The target is a MafI family immunity protein from Flavobacteriaceae, and the sequence used may be a single domain of it. The binder is a 118-residue nanobody. All structures and binding effects here are computational predictions, with no experimental measurements behind them.

Target sequence: MSTHFKKHIDKELIFKELCQLLKPKLTSVENTMEYVNIGECGLALEFISDWCTDEEPPITLTTHEVLKIKEVSQLVNKNDLWIELLPILDDSEFTVFPKEQLKNVHSYLKRELINNPTRKEWISKTHMTIEEINSIE

Starting nanobody: EVQLQASGGGLVQPGGSLRLSCAASGITISTYFMSWYRQAPGKQREVVATISRSGSIAYQDSVEGRFTISRDMAKNTVYLQMNSLKPEDTAVYFCNAIGASKSNYNYWGQGTQVTVSS

The predicted pose of the binder on its target:
Amino acid sequence: MSTHFKKHIDKELIFKELCQLLKPKLTSVENTMEYVNIGECGLALEFISDWCTDEEPPITLTTHEVLKIKEVSQLVNKNDLWIELLPILDDSEFTVFPKEQLKNVHSYLKRELINNPTRKEWISKTHMTIEEINSIE
Amino acid sequence: EVQLQASGGGLVQPGGSLRLSCAASGITISTYFMSWYRQAPGKQREVVATISRSGSIAYQDSVEGRFTISRDMAKNTVYLQMNSLKPEDTAVYFCNAIGASKSNYNYWGQGTQVTVSS
Repeated sequence: MSTHFKKHIDKELIFKELCQLLKPKLTSVENTMEYVNIGECGLALEFISDWCTDEEPPITLTTHEVLKIKEVSQLVNKNDLWIELLPILDDSEFTVFPKEQLKNVHSYLKRELINNPTRKEWISKTHMTIEEINSIE
Repeated sequence: EVQLQASGGGLVQPGGSLRLSCAASGITISTYFMSWYRQAPGKQREVVATISRSGSIAYQDSVEGRFTISRDMAKNTVYLQMNSLKPEDTAVYFCNAIGASKSNYNYWGQGTQVTVSS
């Protein structure tokens, strides 16, 4: 099966897999398939991301869950959306998070600190220190 | 306590226009995905237009280019401007708010009838 063929059919399947993965943590997450069914996969992921960060009582995500969201974010051209979820990945999960998957995180966070200085507290929860972010040239 | 009051429906000829309004109380619309749905007789309710918390907008293919969703934060109100109306747009239109808390995350308005008669 060619890479092009997998891409053409994979969006609906990948979102179903993501929803099934997150279902224990997010009640009725499969309802976001309504956005997928009308071709609005970016909005579907935007809603899932908001739900993960705003759920009550608070949830945490595993490394596997965050990496799945990252995969989907690249598929739907929301490439940096998954970074918004780093604060709900606990320290033990971040310790085993593959470092190669963090390539662009420092530059994203530096831009966020510059453009949205009120987010400084949120940025400190991403497992990256503000000193570390500011030392990157 | 949460109320979504939809209005602005009516009877129009094909090619006509209507503007639907959804005045919200008990929630702040900027923290919700706001949508318009419609339901024609004998059919399932379907999403027509959505505006996300960040302001991203999506339309069902059959209405894209003819319908425009917008919101006014000062009035806590969502709008659906419907132009070039067709008989197949005939339905009850519902305002919907979906939030990110499982205790209060899905609210529906009463609905307003739109009839496009040839």

The site is largely helical, with a hydrophobic patch (Tyr35, Ile38, Leu43, Phe47, Trp51) set among acidic residues (Glu34, Glu40, Glu46, Asp50, Asp54). Numbering is sequential along each chain rather than following an antibody scheme.

The starting nanobody meets the patch with Phe33 in CDR1, Thr50 and Ala58 in CDR2, Ile98, Ala100 and Tyr105 in CDR3, and framework Val47. Its Ser52, Ser54 and Ser56 hydrogen-bond to target Glu46, its Tyr37 hydrogen-bonds to Glu34, and its Arg53 forms salt bridges with Asp50 and Asp54. Each design makes substitutions in the reference, the best nanobody up to that point.

## Design 1: positions 33 and 101

Carrying Phe33→Trp and Ser101→Thr, the binder is predicted to hold the target more strongly than the starting nanobody does, and becomes the reference. Phe33 lies against target Tyr35, Glu46 and Phe47. Tryptophan keeps these contacts, extends to Leu43, Asp50 and Trp51, and hydrogen-bonds to Asp50. In CDR3, residue 101 merely shifts a light contact from target Glu55 to Glu56. Binder Ala58 loses contact with Leu43, and Tyr105 with Trp51. The larger ring and its NH donor plausibly explain the gain, though the substitutions are not tested separately.

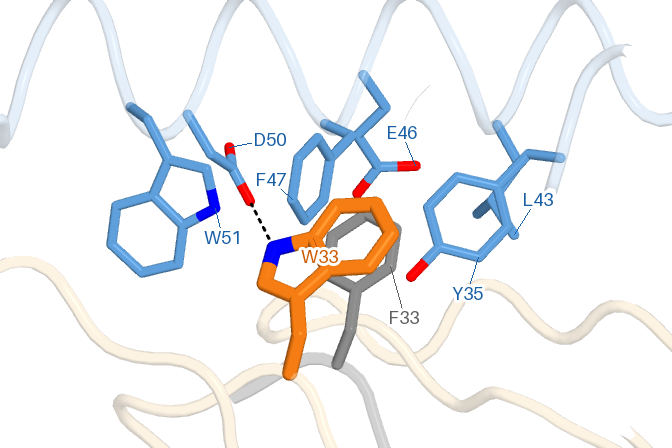
Phe33→Trp with target Tyr35, Phe47, Asp50 and neighbors, showing the old side chain in gray, the new one in orange and target residues in blue. Throughout, dashed lines are the polar contacts of just the one model drawn; the text counts only contacts that most of the models share.

## Design 2: position 102

Status of Lys102→Asp: predicted affinity is lower than the reference's. The CDR3 lysine rests against target Thr27 and Pro57. Aspartate hydrogen-bonds to Thr27 and Ser28, and its backbone to Glu55, but its negative charge also sits close to Glu55. Repulsion may outweigh the new bonds in this setting.

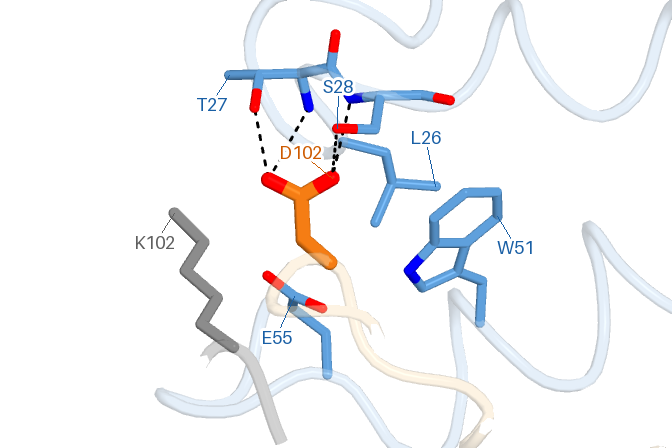
Lys102→Asp with target Thr27, Ser28 and Glu55, the old binder overlaid on the new pose.

## Design 3: position 101

Modeling suggests that, upon Thr101→Leu, the binder loses affinity. Threonine only grazes target Glu56, whereas leucine presses against Asp54 and Glu55. A hydrocarbon placed there may shield the carboxylates from water without offering them a polar partner.

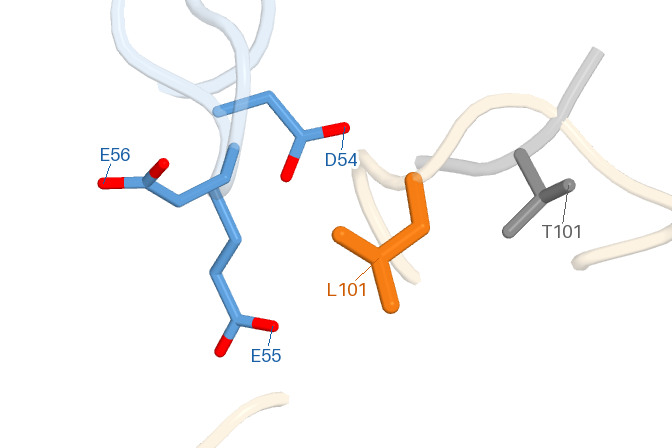
Thr101→Leu with target Asp54, Glu55 and Glu56.

## Design 4: positions 33, 56, 99 and 101

With Trp33→Met, Ser56→Asp, Gly99→Asn and Thr101→Ile, the predicted interaction is far weaker than the reference's. No reliable binding geometry emerges, so only the old contacts can be read. Methionine gives up the ring and the donor to target Asp50, while aspartate puts an acid where serine bonds to Glu46. Both are likelier causes than the changes at 99 and 101, which only brush the target, but neither is isolated.

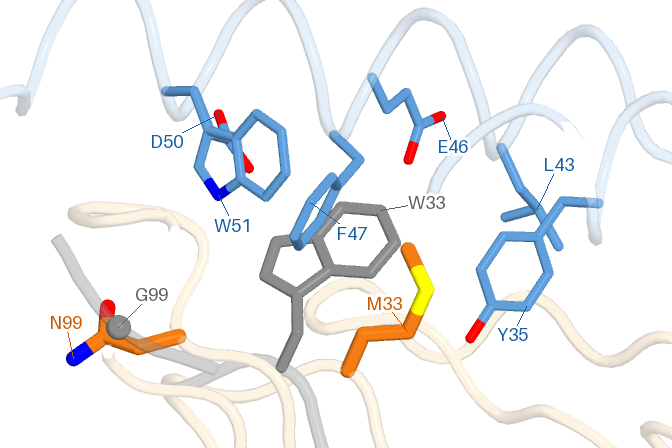
Trp33→Met and Gly99→Asn with target Tyr35, Phe47, Asp50 and Trp51.

## Design 5: positions 33 and 100

Status of Trp33→Phe with Ala100→Gly: predicted affinity falls sharply, and the binder cannot be placed with confidence. Phenylalanine cannot hydrogen-bond to target Asp50, and glycine removes the methyl group that meets Trp51 and Asp54. The starting nanobody docks with Phe33, so the reversion alone seems an incomplete explanation. Lost packing or a looser CDR3 may contribute.

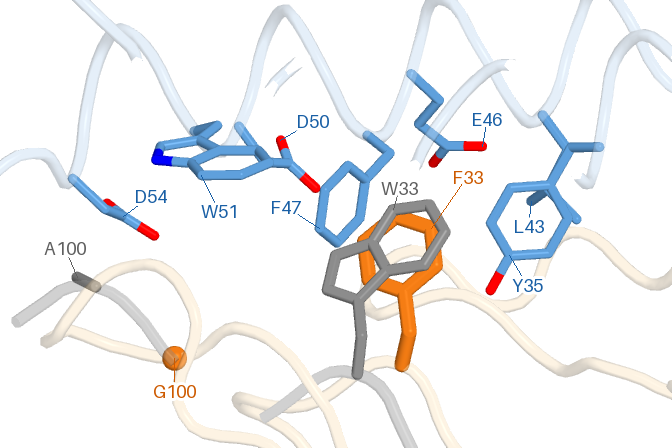
Trp33→Phe and Ala100→Gly with target Phe47, Asp50, Trp51 and Asp54.

## Design 6: position 58

Upon Ala58→Pro, the modeled binder loses much of its affinity and has no dependable pose. This CDR2 alanine sits against target Glu40. Proline removes a backbone NH and restricts the chain, which may distort the strand facing that target loop.

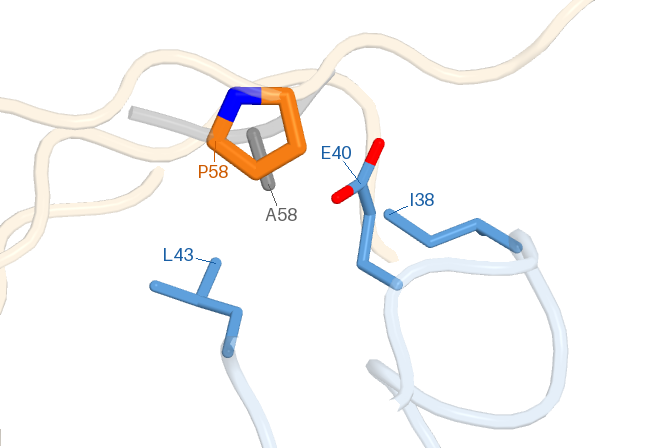
Ala58→Pro with target Ile38, Glu40 and Leu43.

## Design 7: position 58

Carrying Ala58→Gly, the binder forms a stronger predicted interaction and becomes the new reference. Glycine makes only light contact with target Glu40 and Leu43, but its neighbors engage: the backbone of binder Tyr59 now hydrogen-bonds to Glu40, and framework Gln60 settles against Ile38. Removing the methyl group appears to let the strand lie closer to the target.

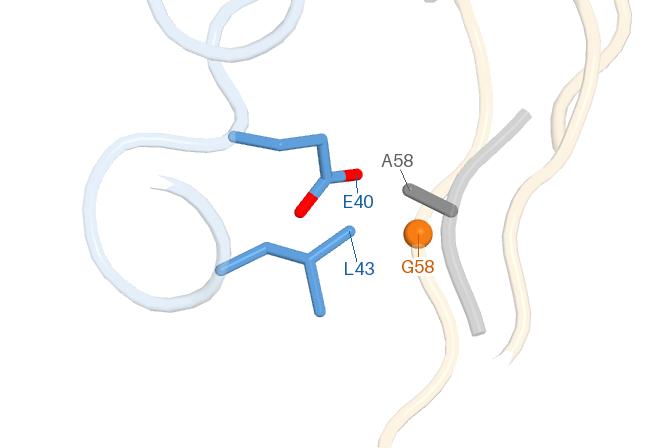
Ala58→Gly with target Glu40 and Leu43.

## Design 8: positions 50, 54, 57 and 59

Status of Thr50→Met, Ser54→Gly, Ile57→Pro and Tyr59→Gly: predicted affinity is about unchanged, and the reference stays. Methionine adds target Glu40 to threonine's contacts with Tyr35 and Leu43, while residue 57 remains marginal. Gly59 keeps the bond to Glu40, which needs only the backbone. Binder positions 54 and 56 both lose their hydrogen bonds to Glu46, but framework Glu64 is no longer near the like charge of Glu40. Gains and losses may cancel.

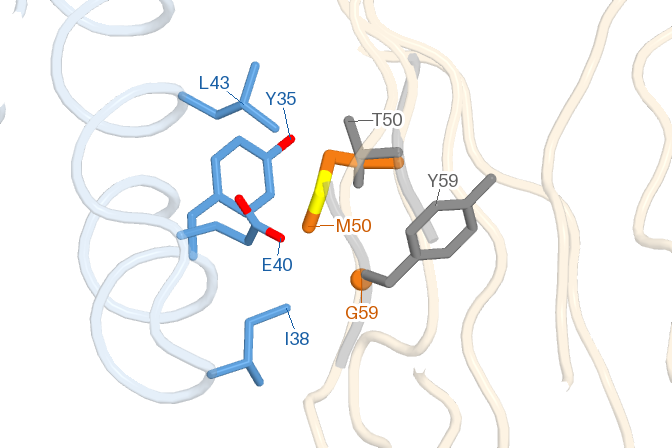
Thr50→Met and Tyr59→Gly with target Tyr35, Ile38, Glu40 and Leu43.

## Design 9: position 101

Modeling suggests that, upon Thr101→Ile, the binder retains its affinity, leaving the reference in place. Threonine skims target Trp51 and Glu56, and isoleucine makes no lasting contact. Unlike leucine in design 3, it stays clear of the acids, which may be why it is tolerated.

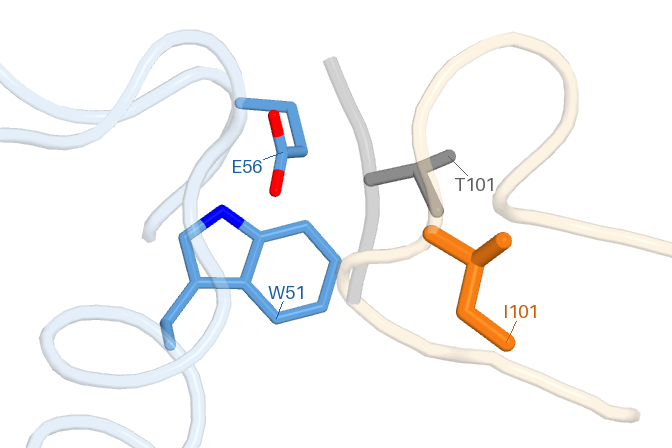
Thr101→Ile with target Trp51 and Glu56.

## Design 10: positions 33, 52, 56 and 98

With Trp33→Phe, Ser52→Asp, Ser56→Tyr and Ile98→Phe, the computed interaction is much weaker than the reference's, and no trustworthy complex forms. The donor to target Asp50 is gone, and the serines bonding to Glu46 give way to an acid and a bulky ring. Another ring replaces the isoleucine against Phe47 and Trp51. Any of these could contribute.

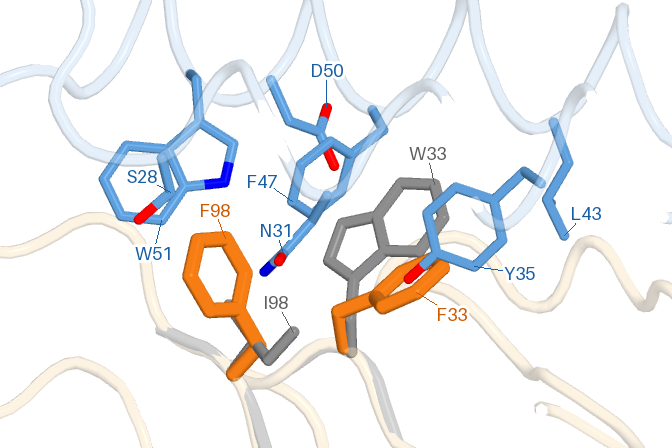
Trp33→Phe and Ile98→Phe with target Tyr35, Phe47, Asp50 and Trp51, the variant overlaid on the earlier design's pose.

## Design 11: positions 56 and 102

Status of Ser56→His with Lys102→Tyr: predicted affinity is greatly diminished. Histidine preserves the hydrogen bond to target Glu46 and adds packing there. Tyrosine trades lysine's contact with Glu56 for glancing ones with Trp51, Glu55 and Glu56, and binder Trp33 loses its packing against Asp50. Removing a positive charge near acids may hurt, but these contacts do not explain so large a drop.

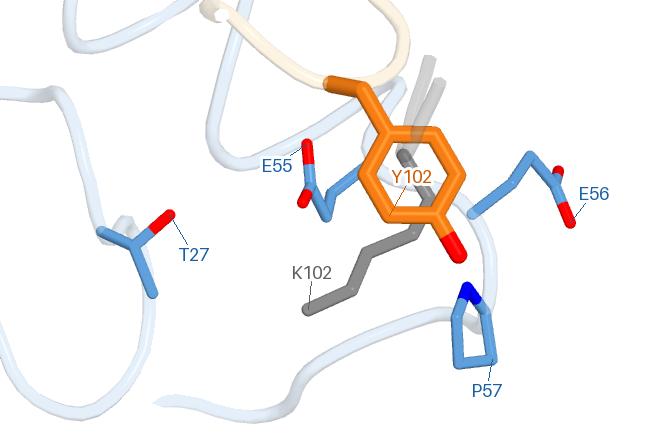
Lys102→Tyr with target Thr27, Glu55, Glu56 and Pro57.

## Design 12: positions 50, 52, 56 and 98

Upon Thr50→His, Ser52→Gly, Ser56→Ala and Ile98→Phe, the modeled binder suffers a large loss of affinity and finds no convincing pose. The serine replacements remove hydroxyls that bond to target Glu46. The rings may crowd Tyr35 and Leu43 (from position 50) or Phe47 and Trp51 (from 98). Since design 8 tolerates losing some bonds to Glu46, crowding is a reasonable suspect, though unproven.

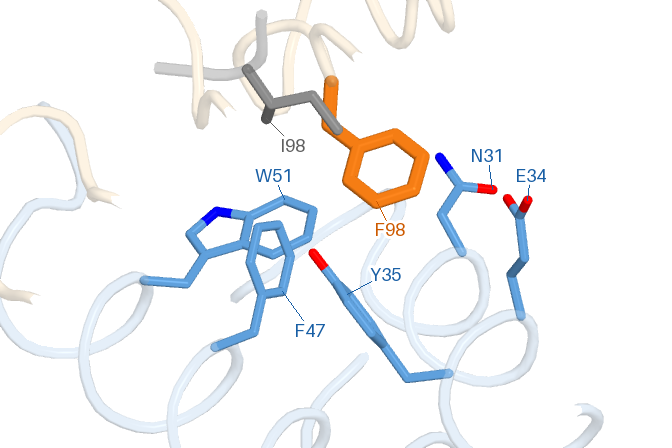
Ile98→Phe with target Glu34, Tyr35, Phe47 and Trp51.

## Design 13: position 100

Carrying Ala100→Pro, the binder is predicted to roughly match the reference, which is kept. Proline preserves alanine's contacts with target Trp51 and Asp54 and adds Asp50. This part of CDR3 appears to accept a compact, rigid residue without clear benefit.

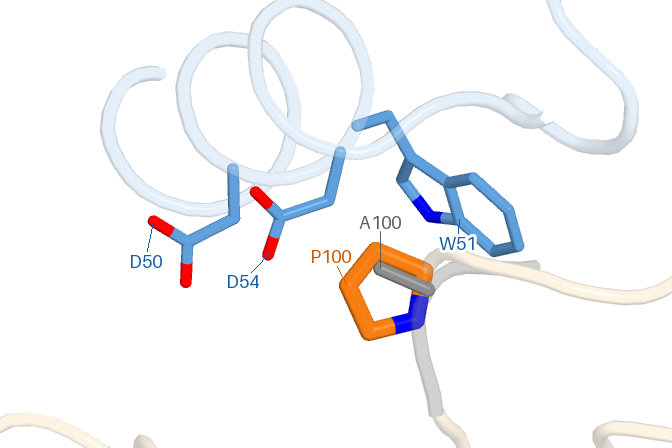
Ala100→Pro with target Asp50, Trp51 and Asp54.

## Design 14: positions 99, 101, 102 and 104

Status of Gly99→Lys, Thr101→Gly, Lys102→Arg and Asn104→Leu: predicted affinity is essentially retained, and the reference is unchanged. Positions 99 and 104 lose faint contacts with target Trp51, Gly101 grazes Glu55, and Arg102 meets Glu56 more lightly than lysine does. The added positive charge finds no partner, which may be why it brings nothing even on this acidic target.

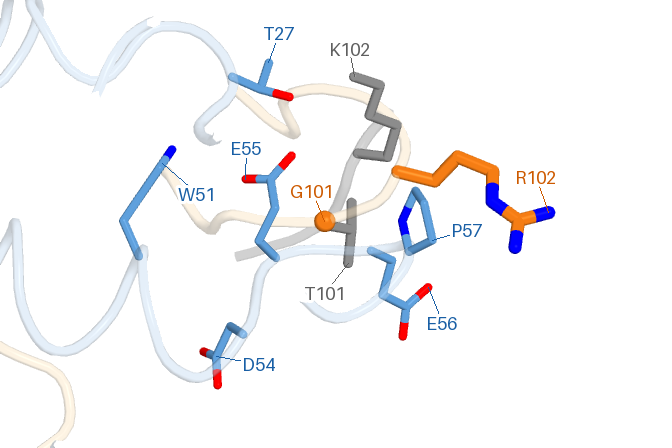
Lys102→Arg and Thr101→Gly with target Trp51, Asp54, Glu55 and Glu56.

## Design 15: positions 53 and 58

Modeling suggests that, upon Arg53→Tyr and Gly58→Phe, the binder loses a great deal of affinity, and its placement becomes uncertain. Tyrosine cannot reproduce arginine's salt bridges to target Asp50 and Asp54. Phenylalanine adds bulk beside Glu40 and Leu43, where removing even a methyl group is favorable. Either could account for the loss.

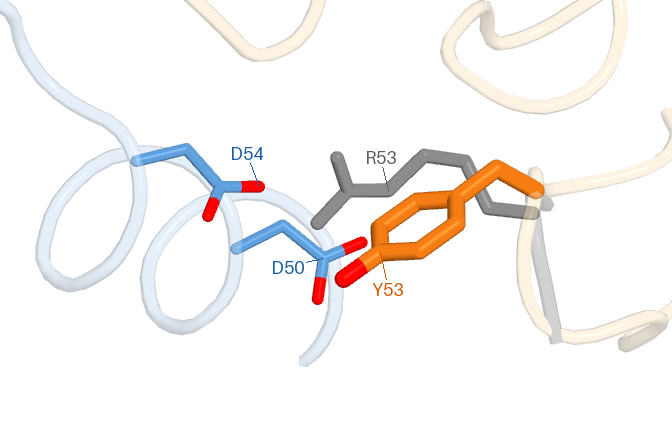
Arg53→Tyr with target Asp50 and Asp54.

## Design 16: positions 56, 99, 100 and 106

With Ser56→Lys, Gly99→Arg, Ala100→Val and Asn106→His, the predicted interaction is weaker than the reference's. Lysine lies against target Glu46 but neither keeps serine's hydrogen bond nor forms a salt bridge. Valine retains Trp51 and exchanges Asp54 for Phe47 and Asp50. Arg99 and His106 make no persistent contact, while the backbone of binder Lys102 gains a bond to Glu55. The contacts point to no single cause.

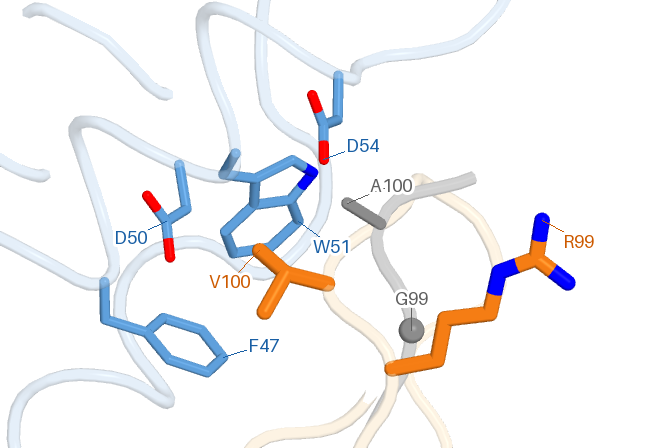
Ala100→Val and Gly99→Arg with target Phe47, Asp50, Trp51 and Asp54.

## Design 17: positions 58 and 104

Status of Gly58→His with Asn104→Tyr: predicted affinity is far below the reference's. Both new side chains make more contact than the old ones. Histidine hydrogen-bonds to target Glu40 and meets Leu43, while tyrosine lies against Asn31, Phe47 and Trp51. Binder Ala100 also reaches Phe47. However, the Tyr59 backbone bond and Gln60 contact gained in design 7 vanish, as does Thr50's contact with target Tyr35. This suggests that bulk at 58 props the strand away, although Tyr104 may share responsibility.

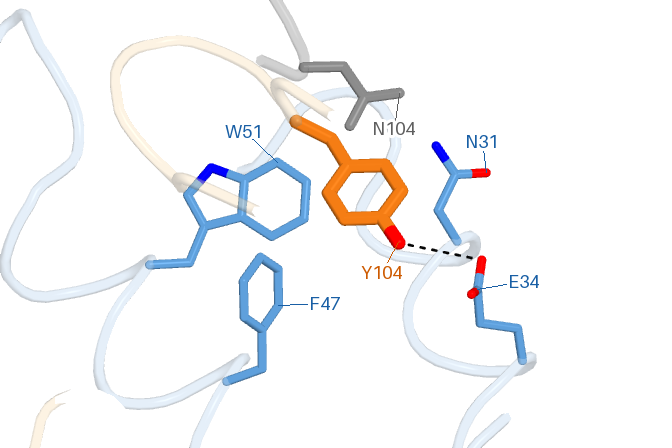
Asn104→Tyr with target Asn31, Glu34, Phe47 and Trp51, the old binder overlaid on the new pose.

## Design 18: positions 98, 99, 100 and 102

Modeling suggests that, upon Ile98→Lys, Gly99→Arg, Ala100→Pro and Lys102→Asp, the binder gains affinity, and it becomes the reference. Lys98 gives up isoleucine's contact with target Trp51, but stays against Phe47 and forms a salt bridge with Glu34. Arg99 has no stable partner, and Pro100 meets Phe47, Asp50 and Trp51. Asp102 leaves Glu56 to nestle against Leu26, Thr27, Trp51 and Glu55. It hydrogen-bonds to Ser28 and the backbones of Thr27 and Ser28, and through its own backbone to Glu55, whose charge remains close.

On their own, Asp102 is unfavorable (on an earlier reference) and Pro100 is neutral. The new salt bridge may drive the gain, or a stiffer, more positive loop may make the aspartate worthwhile. No design separates these possibilities.

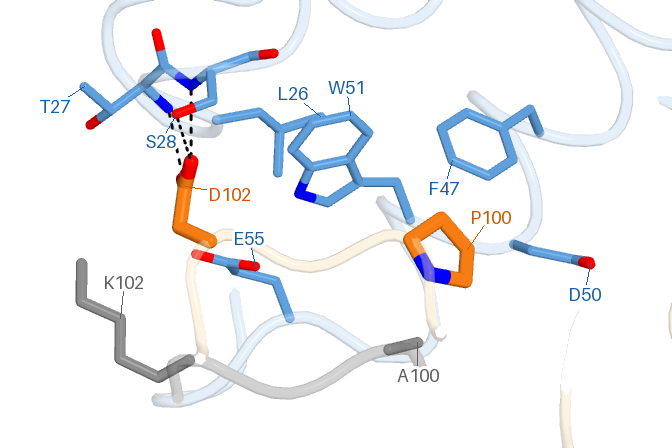
Lys102→Asp and Ala100→Pro with target Thr27, Ser28, Phe47, Trp51 and Glu55, the old binder overlaid on the new pose.

## The resulting nanobody

Design 18 is the best overall, with a confidently modeled interface and far better predicted binding than the start. It carries Phe33→Trp, Ala58→Gly, Ile98→Lys, Gly99→Arg, Ala100→Pro, Ser101→Thr and Lys102→Asp.

Final sequence: EVQLQASGGGLVQPGGSLRLSCAASGITISTYWMSWYRQAPGKQREVVATISRSGSIGYQDSVEGRFTISRDMAKNTVYLQMNSLKPEDTAVYFCNAKRPTDSNYNYWGQGTQVTVSS

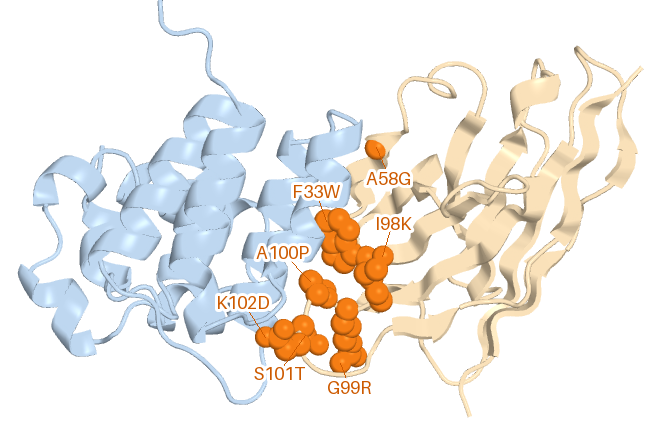
The final complex, with the target in pale blue, the binder in pale orange and side chains that differ from the start as orange spheres.

## What the target wants

The predictions favor side chains that cover the hydrophobic patch while also satisfying its acidic border. Binder Trp33 spans target Tyr35, Leu43 and Phe47 and bonds to Asp50, and Lys98 lies along Phe47 while pairing with Glu34. The favored designs also keep Arg53 for target Asp50 and Asp54, small hydroxyl donors at 52, 54 and 56 for Glu46, and framework Tyr37 and Val47 for Glu34 and Ile38.

Glycine is preferred at binder position 58, apparently letting residues 59 and 60 reach the target, and alanine or proline suits 100. Asp102 can engage the target loop around Thr27 and Ser28, but is favored only alongside the other CDR3 substitutions. Positions 99 and 101 contribute little direct contact.

The predictions argue against proline at 58 and leucine against the acids near 101. Less firmly, because the substitutions come in groups, they disfavor replacing Trp33 or Arg53, rings at 58 or 98, and acids facing target Glu46. Extra contacts or positive charge do not by themselves improve predicted binding, so each is best judged by the partner it finds and the contacts it displaces.